# A nanobody against a TfoX/Sxy family protein

The target was a TfoX/Sxy family protein from Rhodobacterales. The site was a mostly helical surface, with small and aliphatic residues lying among charged ones.

Target sequence: MPKSDPDDLQSLRNIGPAMAQSLRKAGIKTASDLRELGADQAYIALLRSGVSPHFIMYYVLHMALQGRAWNDCKGAEKVQLRASFDQICNDHYDPDRSEFERQMDILGLRAK

Starting nanobody: EVQLQASGGGLVQAGGSLRLSCAASGSIKSTIRFAWYRQSPGKERELVAKSVGGTTSYADSVKGRFTISNDAAKNTVDLQMNSLKPEDTAVYYCNADFFVYVNRKLRLEFVWGQGTQVTVSS

Predicted structure:
């Protein structure tokens, strides 16, 4: 498929066909939408659409949005991204349970 | 601001049917998932049914009796509940994950409707 459309997801560095398909399934259909969401919200959407946690996928999104090669992420930056990834997965992986519990606490709807 | 409004709860005899409806309002760009949950007194709340990208799934306790569906014309997500049992008595909650615009920025929001009481008498 030609990649001449600058708003095609695959126009972004590091974004291949498999990643683009996953993003579209999560409702992120264009490079503009991905840029507006940012890497963290996009990854949360991937998790909530059923994608299993994968750290490389997470930091590839960060690198893509910065125009950097996926393997340019090293050292302290990679450590910080790992910490962010772990927190996002703890909060949003298995969204039926974690999000439901958090919202029920906020709404005060726990049964006695 | 996006809101969900659940309706359709009530009192029904065992073996009967109810249709719950969850209407979305506001400026929604697109939707990732819809879900129905329920909670009975003294029990942990549970997922009843969900739809993600058109793929539906159900808790074992409701398979074959409940159907989640999307009505695009009414902009609702419905839960058809058939062959109701006293064990289905609970407060039912709808939930959806939306992409919305806030101040011209695209945001992912997790939205809950207020609960609707379903009571199934024997």
């Amino acid at each position: 498929m030609p990649k001449s459309d600058p708003d095609d997801l695959q126009s972004l560095r590091n974004i291949g066909p498999a990643m683009a398909q996953s993003l579209r399934k999560a409702g992120i259909k264009t490079a503009s939408d991905l840029r507006e969401l940012g890497a963290d919200q996009a990854y949360i959407a991937l998790l909530r659409s059923g994608v299993s946690p994968h750290f490389i996928m997470y930091y590839v999104l960060h690198m893509a949005l910065q125009g950097r090669a996926w393997n340019d992420c090293k050292g302290a930056e990679k450590v910080q991204l790992r910490a962010s990834f772990d927190q996002i997965c703890n909060d949003h992986y298995d969204p039926d349970r974690s999000e439901f519990e958090r919202q029920m606490d906020i709404l005060g709807l726990r049964a006695k | 601001e996006v809101q969900l409004q659940a309706s359709g709860g009530g009192l029904v005899q065992a073996g009967g049917s109810l249709r719950l409806s969850c209407a979305a309002s506001g400026s929604i760009k697109s939707t990732i998932r819809f879900a129905w949950y329920r909670q009975s007194p003294g029990k942990e709340r549970e997922l009843v049914a969900k739809s993600v990208g058109g793929t539906t799934s159900y808790a074992d306790s409701v398979k074959g009796r409940f159907t989640i569906s999307n009505d695009a014309a009414k902009n609702t997500v419905d839960l058809q509940m058939n062959s109701l049992k006293p064990e289905d008595t609970a407060v039912y909650y709808c939930n959806a994950d939306f992409f919305v615009y806030v101040n011209r920025k695209l945001r992912l929001e997790f939205v809950w409707g207020q609960g609707t009481q379903v009571t199934v008498s024997s």

The structures and binding changes described here were predicted by computation, not observed in experiments. Numbering is sequential along each chain and follows no antibody scheme.

In the starting model, the binder's CDR3 lay across target Leu37, Ile44, Ala45 and Arg48, while CDR1 reached target Asp33, Ala45 and Ser49. Framework residues met a later stretch of the target, around Asp96 and Phe100. Each mutant was made from the best design so far and compared with it.

## CDR1 and CDR3 around the target's Ala45 and Asp33

R104G was predicted to intensify engagement with the target. Arg104, in the binder's CDR3, had made no steady contact, and glycine only grazed target Glu36. The contacts did not explain the gain, though glycine may have let the loop turn more easily. The replacement was carried forward.

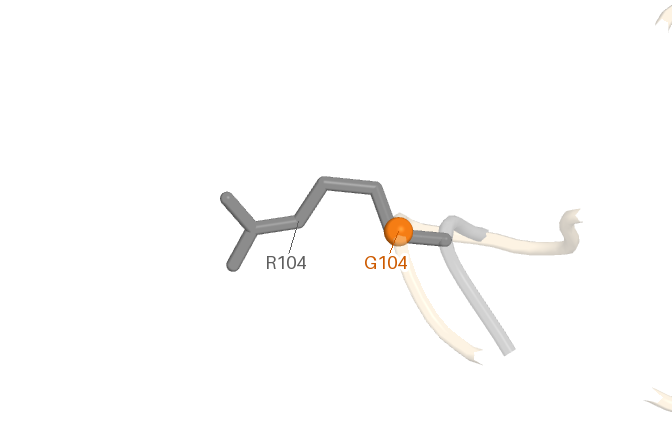
R104G, with no target residue near enough to draw; close-ups show the old side chain in gray, the new in orange and target residues in blue. The close-ups each come from a single predicted structure, whose polar contacts are dashed; the discussion ignores those that don't recur across predictions.

The I32L mutant was modelled as a stronger binder than the best design so far, and took its place. In CDR1, Ile32 had rested against target Ala45 and Ser49. Leucine kept both and added target Ala26, which binder Phe99 now touched too. Moving the branch one carbon outward apparently improved the fit in this setting.

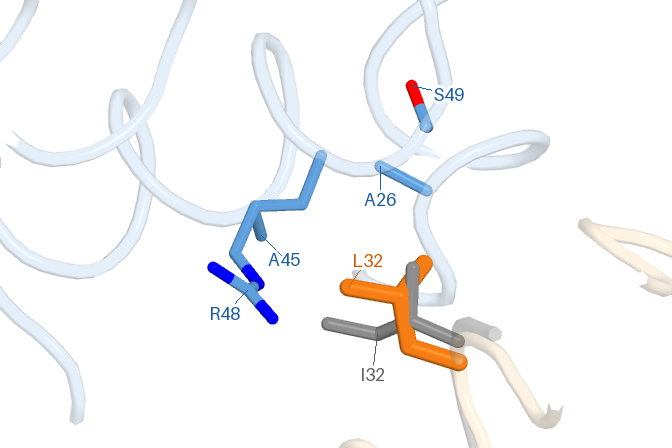
I32L with target Ala26, Ala45, Arg48 and Ser49.

Predicted binding after K29Y and V100A together was weaker. Binder Lys29 had formed a salt bridge with target Asp33, which tyrosine exchanged for a hydrogen bond and some packing. Binder position 100 made no lasting contact as either valine or alanine. The lost charge pair was a plausible cause, but the two replacements were not separated.

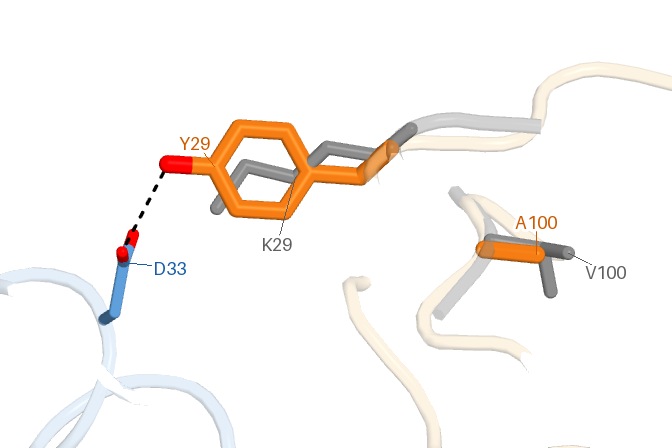
K29Y and V100A with target Asp33.

Once F99I was made, the binder was expected to grip more loosely than the best design so far. The ring of Phe99, in CDR3, had spanned target Ala26, Gly27, Ile28, Leu37 and Ala45. Isoleucine reached only Gly27, and binder Leu32 lost target Ser49. With leucine at 32, the smaller side chain seemed to leave this patch underfilled.

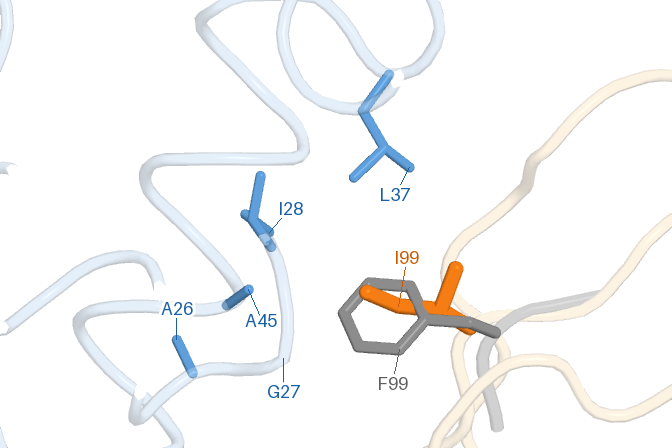
F99I with target Ala26, Gly27, Ile28, Leu37 and Ala45.

## The surface from target Glu36 to Arg48

Given R33I, computed binding dropped sharply. Arg33 in CDR1 had sat close to target Arg48, and isoleucine replaced that apparent repulsion with packing. The pose shifted, however: binder Lys29 and Tyr101 engaged target Glu36, while binder Leu32 lost target Ser49 and binder Phe99 lost target Ala26 and Ile28. The long, basic side chain may have helped seat the loops.

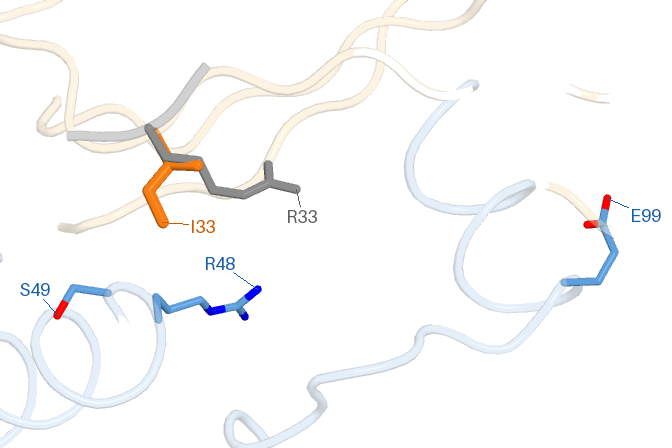
R33I with target Arg48, Ser49 and Glu99.

With L32I and Y101R together, predicted engagement faded markedly. Tyr101 in CDR3 had only brushed target Asp33 and Glu36, whereas arginine formed a salt bridge with Glu36. Meanwhile, binder positions 32 and 99 both lost target Ala26. Undoing the earlier leucine gain probably contributed, and the new salt bridge evidently did not compensate.

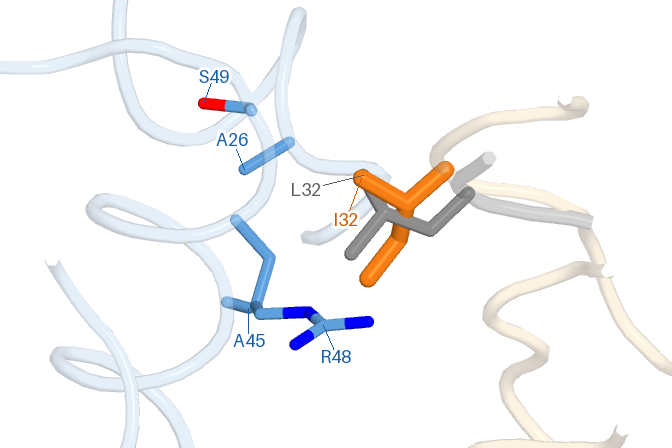
The L32I replacement with target Ala26, Ala45, Arg48 and Ser49.

The D97T mutant was a weaker binder in the model than the best design so far. Asp97 in CDR3 had lain against target Arg48 and paired with its charge. Threonine kept the packing but offered only a neutral hydrogen bond. Although binder Leu108 gained packing with target Gln41, this suggested that a well-placed carboxylate was worth more.

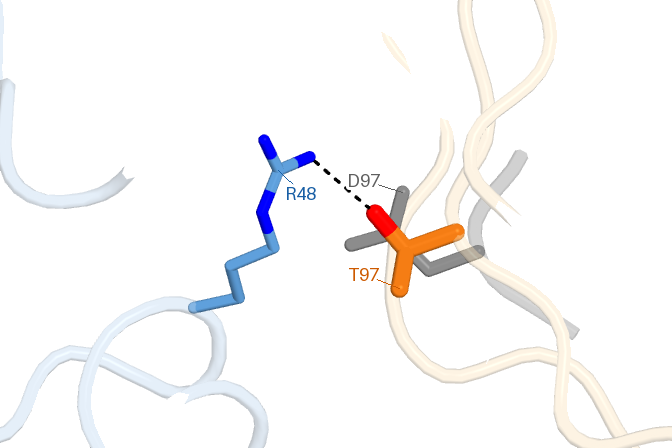
D97T with target Arg48.

Predicted binding after L32I and F99I together was stronger, and this became the best design so far. Binder Ile32 gave up target Ala26 for Arg48 while keeping Ala45 and Ser49. Binder Ile99 touched just Gly27 and Leu37 of the patch the ring had covered. Nearby, binder Ser30 settled against target Gly27 and hydrogen-bonded to its backbone, and binder Val52 gained target Lys25.

Either isoleucine without the other had been less favorable than the Leu32 and Phe99 combination, so the positions behaved as a coupled pair. Together, the isoleucines may have let CDR1 and CDR2 sit closer to the target.

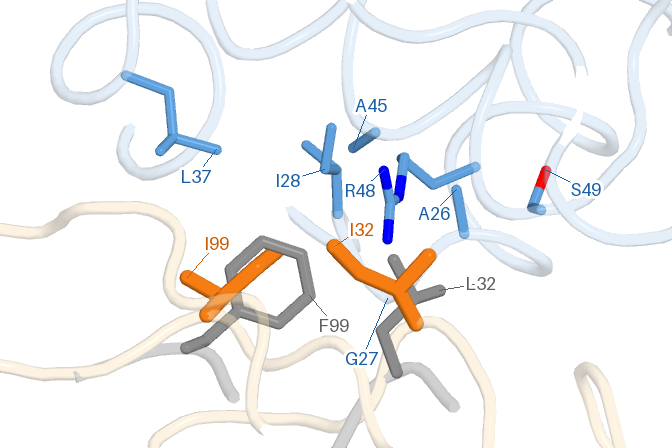
L32I and F99I with target Ala26, Gly27, Ile28, Leu37, Ala45, Arg48 and Ser49.

## The loops around target Arg48 and Ser49

Given K50R, computed binding stayed level. Lys50 in CDR2 had paired with target Asp96 in the starting model, but by now had no steady partner, and arginine found none either. Exchanging one unengaged basic residue for another seemed to matter little, and lysine stayed.

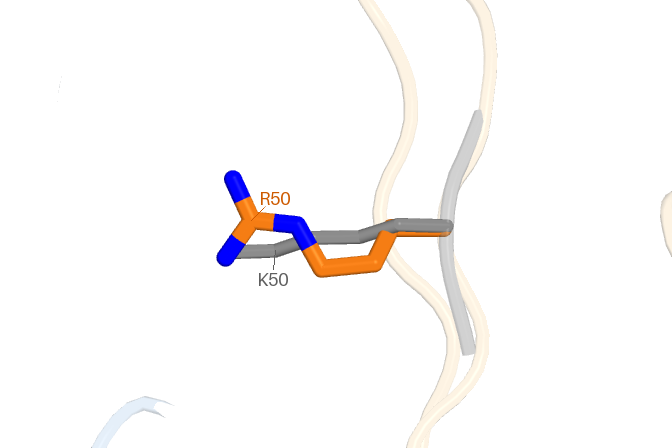
K50R, with the old binder laid onto the new pose and no target residue near enough to draw.

The F110Q mutant's engagement was predicted to fade. Phe110 in CDR3 had lain against target Ile44, Arg48 and His92, surfaces well suited to an aromatic ring. Glutamine scarcely reached Arg48, and binder Leu108 lost its packing with target Gln41. The flexible, polar side chain probably could not replace the ring's broad face.

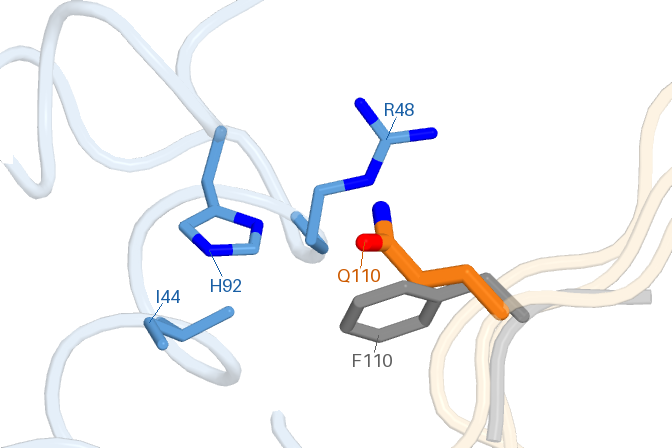
F110Q with target Ile44, Arg48 and His92.

Once I32W and D97L were made, the expected grip was far looser than that of the best design so far. Binder Ile32 had fitted against target Ala45, Arg48 and Ser49, and binder Asp97 had paired with Arg48. The mutant could not be placed reliably, so there were no new contacts to interpret. Crowding by tryptophan, loss of the salt bridge, or both could have been responsible.

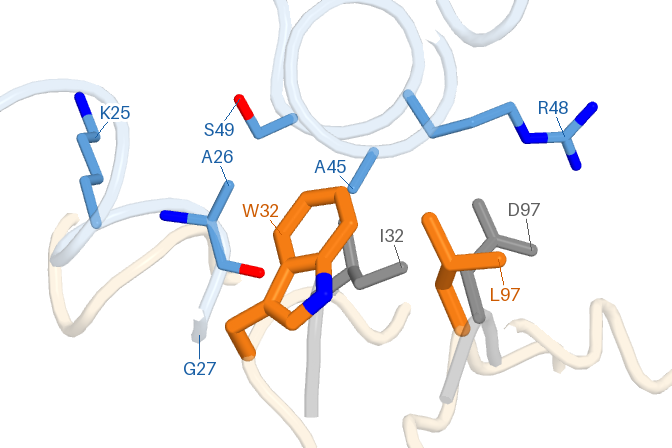
I32W and D97L laid onto the earlier design's pose, with target Lys25, Ala26, Gly27, Ala45, Arg48 and Ser49.

The R33K mutant was about equal to the best design so far in predicted binding, and arginine was retained. Lysine likewise put a positive charge near target Arg48. Set beside the isoleucine result, this suggested that binder position 33 suited a long, basic residue, although its target contacts did not show why.

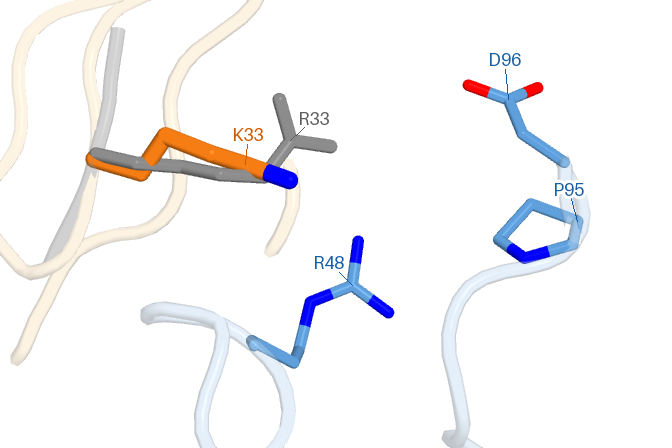
R33K with target Arg48, Pro95 and Asp96.

## The edge at target Lys25 to Gly27

Modelled binding after I32R and G53R was much weaker. Binder Ile32 had covered the target's Ala45 patch, while Gly53 in CDR2 had just skimmed target Lys25. No trustworthy arrangement emerged for the mutant. Two more large cations near target Lys25 and Arg48 might have brought both crowding and repulsion, but this mutant could not apportion the loss.

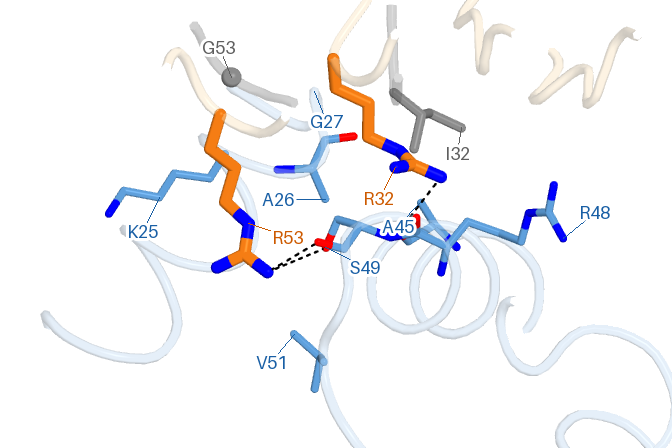
I32R and G53R with target Lys25, Ala26, Gly27, Ala45, Arg48, Ser49 and Val51.

Once T31N and G104R were made, the binder was expected to hold about as tightly as the best design so far, and neither was kept. Binder position 31 still grazed target Ala26 and Gly27, and position 104 still grazed target Glu36. The pose shifted, and binder Arg33 met target Pro95. The contacts did not explain why restoring Arg104 carried no net cost here.

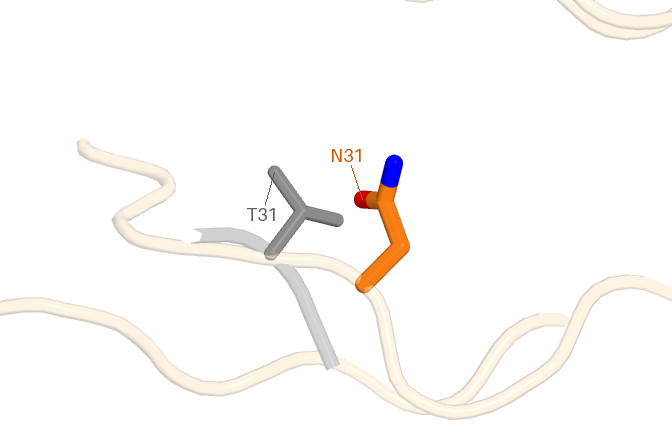
The T31N replacement, with no target residue near enough to draw.

Given G53F, predicted binding dropped. Where glycine had hardly touched target Lys25, the ring packed against both Lys25 and Ala26, but neighboring binder Val52 lost its own contact with Lys25. The added bulk may have disturbed the way CDR2 sat.

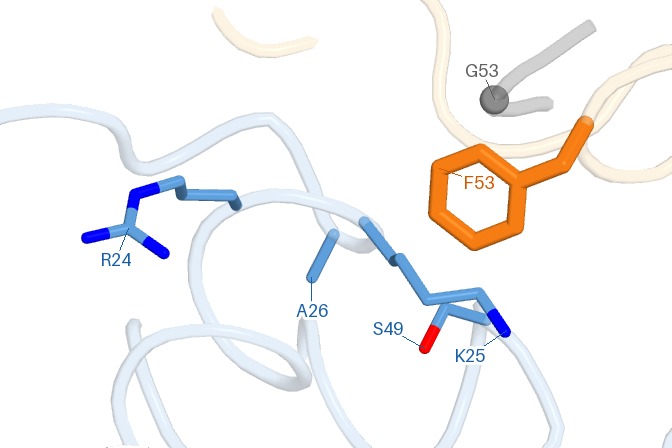
G53F with target Arg24, Lys25, Ala26 and Ser49.

## Side chains facing target Lys25 and Arg48

With G53D and F110D together, computed engagement weakened. Binder Asp53 lay against target Lys25 without forming a salt bridge. Binder Asp110 did form one with target Arg48, but gave up the ring's packing against Ile44, Arg48 and His92. That loss fitted the F110Q result, though the replacement at 53 could also have contributed.

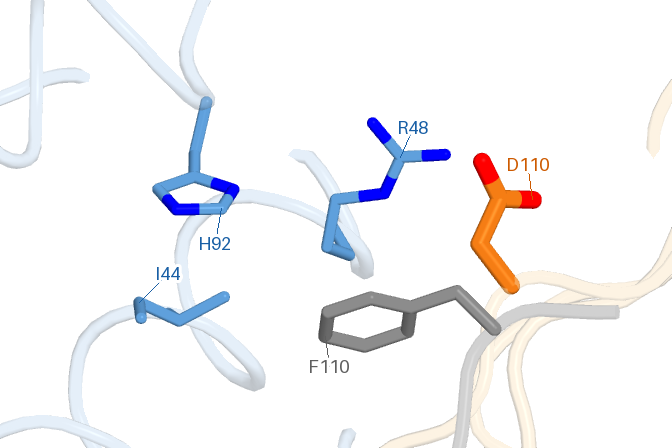
The F110D replacement with target Ile44, Arg48 and His92.

The D97E mutant was predicted to be a weaker binder than the best design so far. Glutamate preserved the packing and salt bridge with target Arg48, and binder Arg33 gained packing and a hydrogen bond to that residue's backbone. However, binder Phe110 traded target Arg48 and His92 for Glu99, and binder Val52 lost target Lys25. One extra methylene apparently rearranged the neighbors, so length seemed to matter as well as charge.

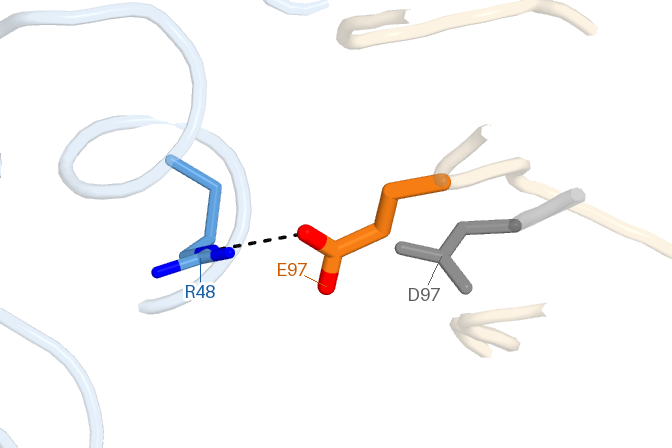
D97E with target Arg48.

Predicted binding after I32R alone was far weaker. Isoleucine had packed against target Ala45, Arg48 and Ser49. Arginine lay against target Ala26 and Ala45 and hydrogen-bonded to their backbones, but brought its charge close to Arg48. Binder Ser30 and Val52 lost their packing with target Gly27 and Lys25, respectively. Bulk and repulsion probably outweighed the new bonds.

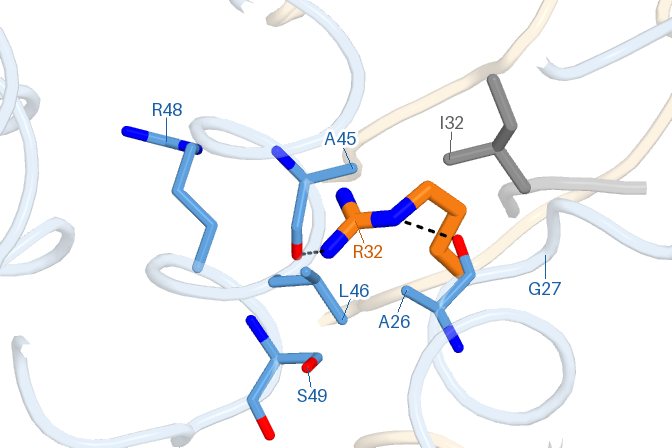
I32R with target Ala26, Gly27, Ala45, Leu46, Arg48 and Ser49.

## The interface as a whole

The best design overall was the one produced by L32I with F99I, and it was predicted to bind far better than the start, with a confidently modelled interface. Because position 32 had returned to isoleucine, it differed from the starting nanobody only by F99I and R104G.

Final nanobody: EVQLQASGGGLVQAGGSLRLSCAASGSIKSTIRFAWYRQSPGKERELVAKSVGGTTSYADSVKGRFTISNDAAKNTVDLQMNSLKPEDTAVYYCNADFIVYVNGKLRLEFVWGQGTQVTVSS

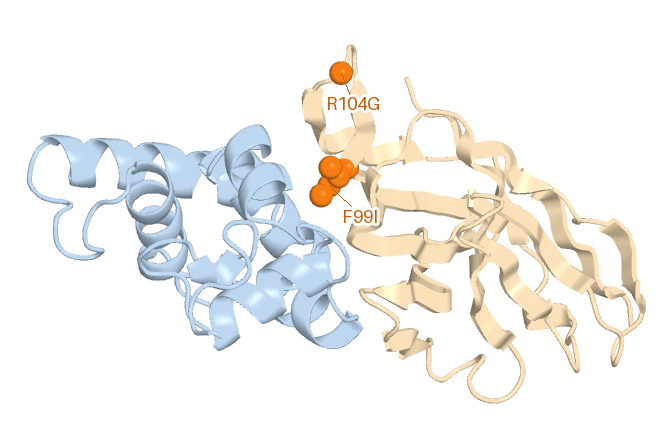
The final complex, with the target in pale blue, the binder in pale orange and the side chains that differ from the start as orange spheres.

The predictions favored a binder that surrounded target Arg48 with a short acid at 97, an aromatic ring at 110 that also covered target Ile44 and His92, and a compact aliphatic residue at 32. Binder positions 32 and 99 were best chosen together, with isoleucine at both the preferred pairing. A long, basic residue was favored at binder position 33 despite the like charge nearby.

Around that center, binder Lys29 paired with target Asp33, binder Ser30 held the backbone of target Gly27, and binder Val52 lay against target Lys25 and Ser49. Binder Leu106 and Leu108, never varied, added packing and backbone hydrogen bonds along the target's helices. Glycine was the best residue tried at binder position 53, while its advantage at 104 appeared to depend on context.

The predictions disfavored arginine at binder position 32, a bulky ring at 53, polar replacements for Phe110, and a neutral or longer residue at 97. They gave little reason to add a salt bridge or hydrogen bond at the expense of packing already in place.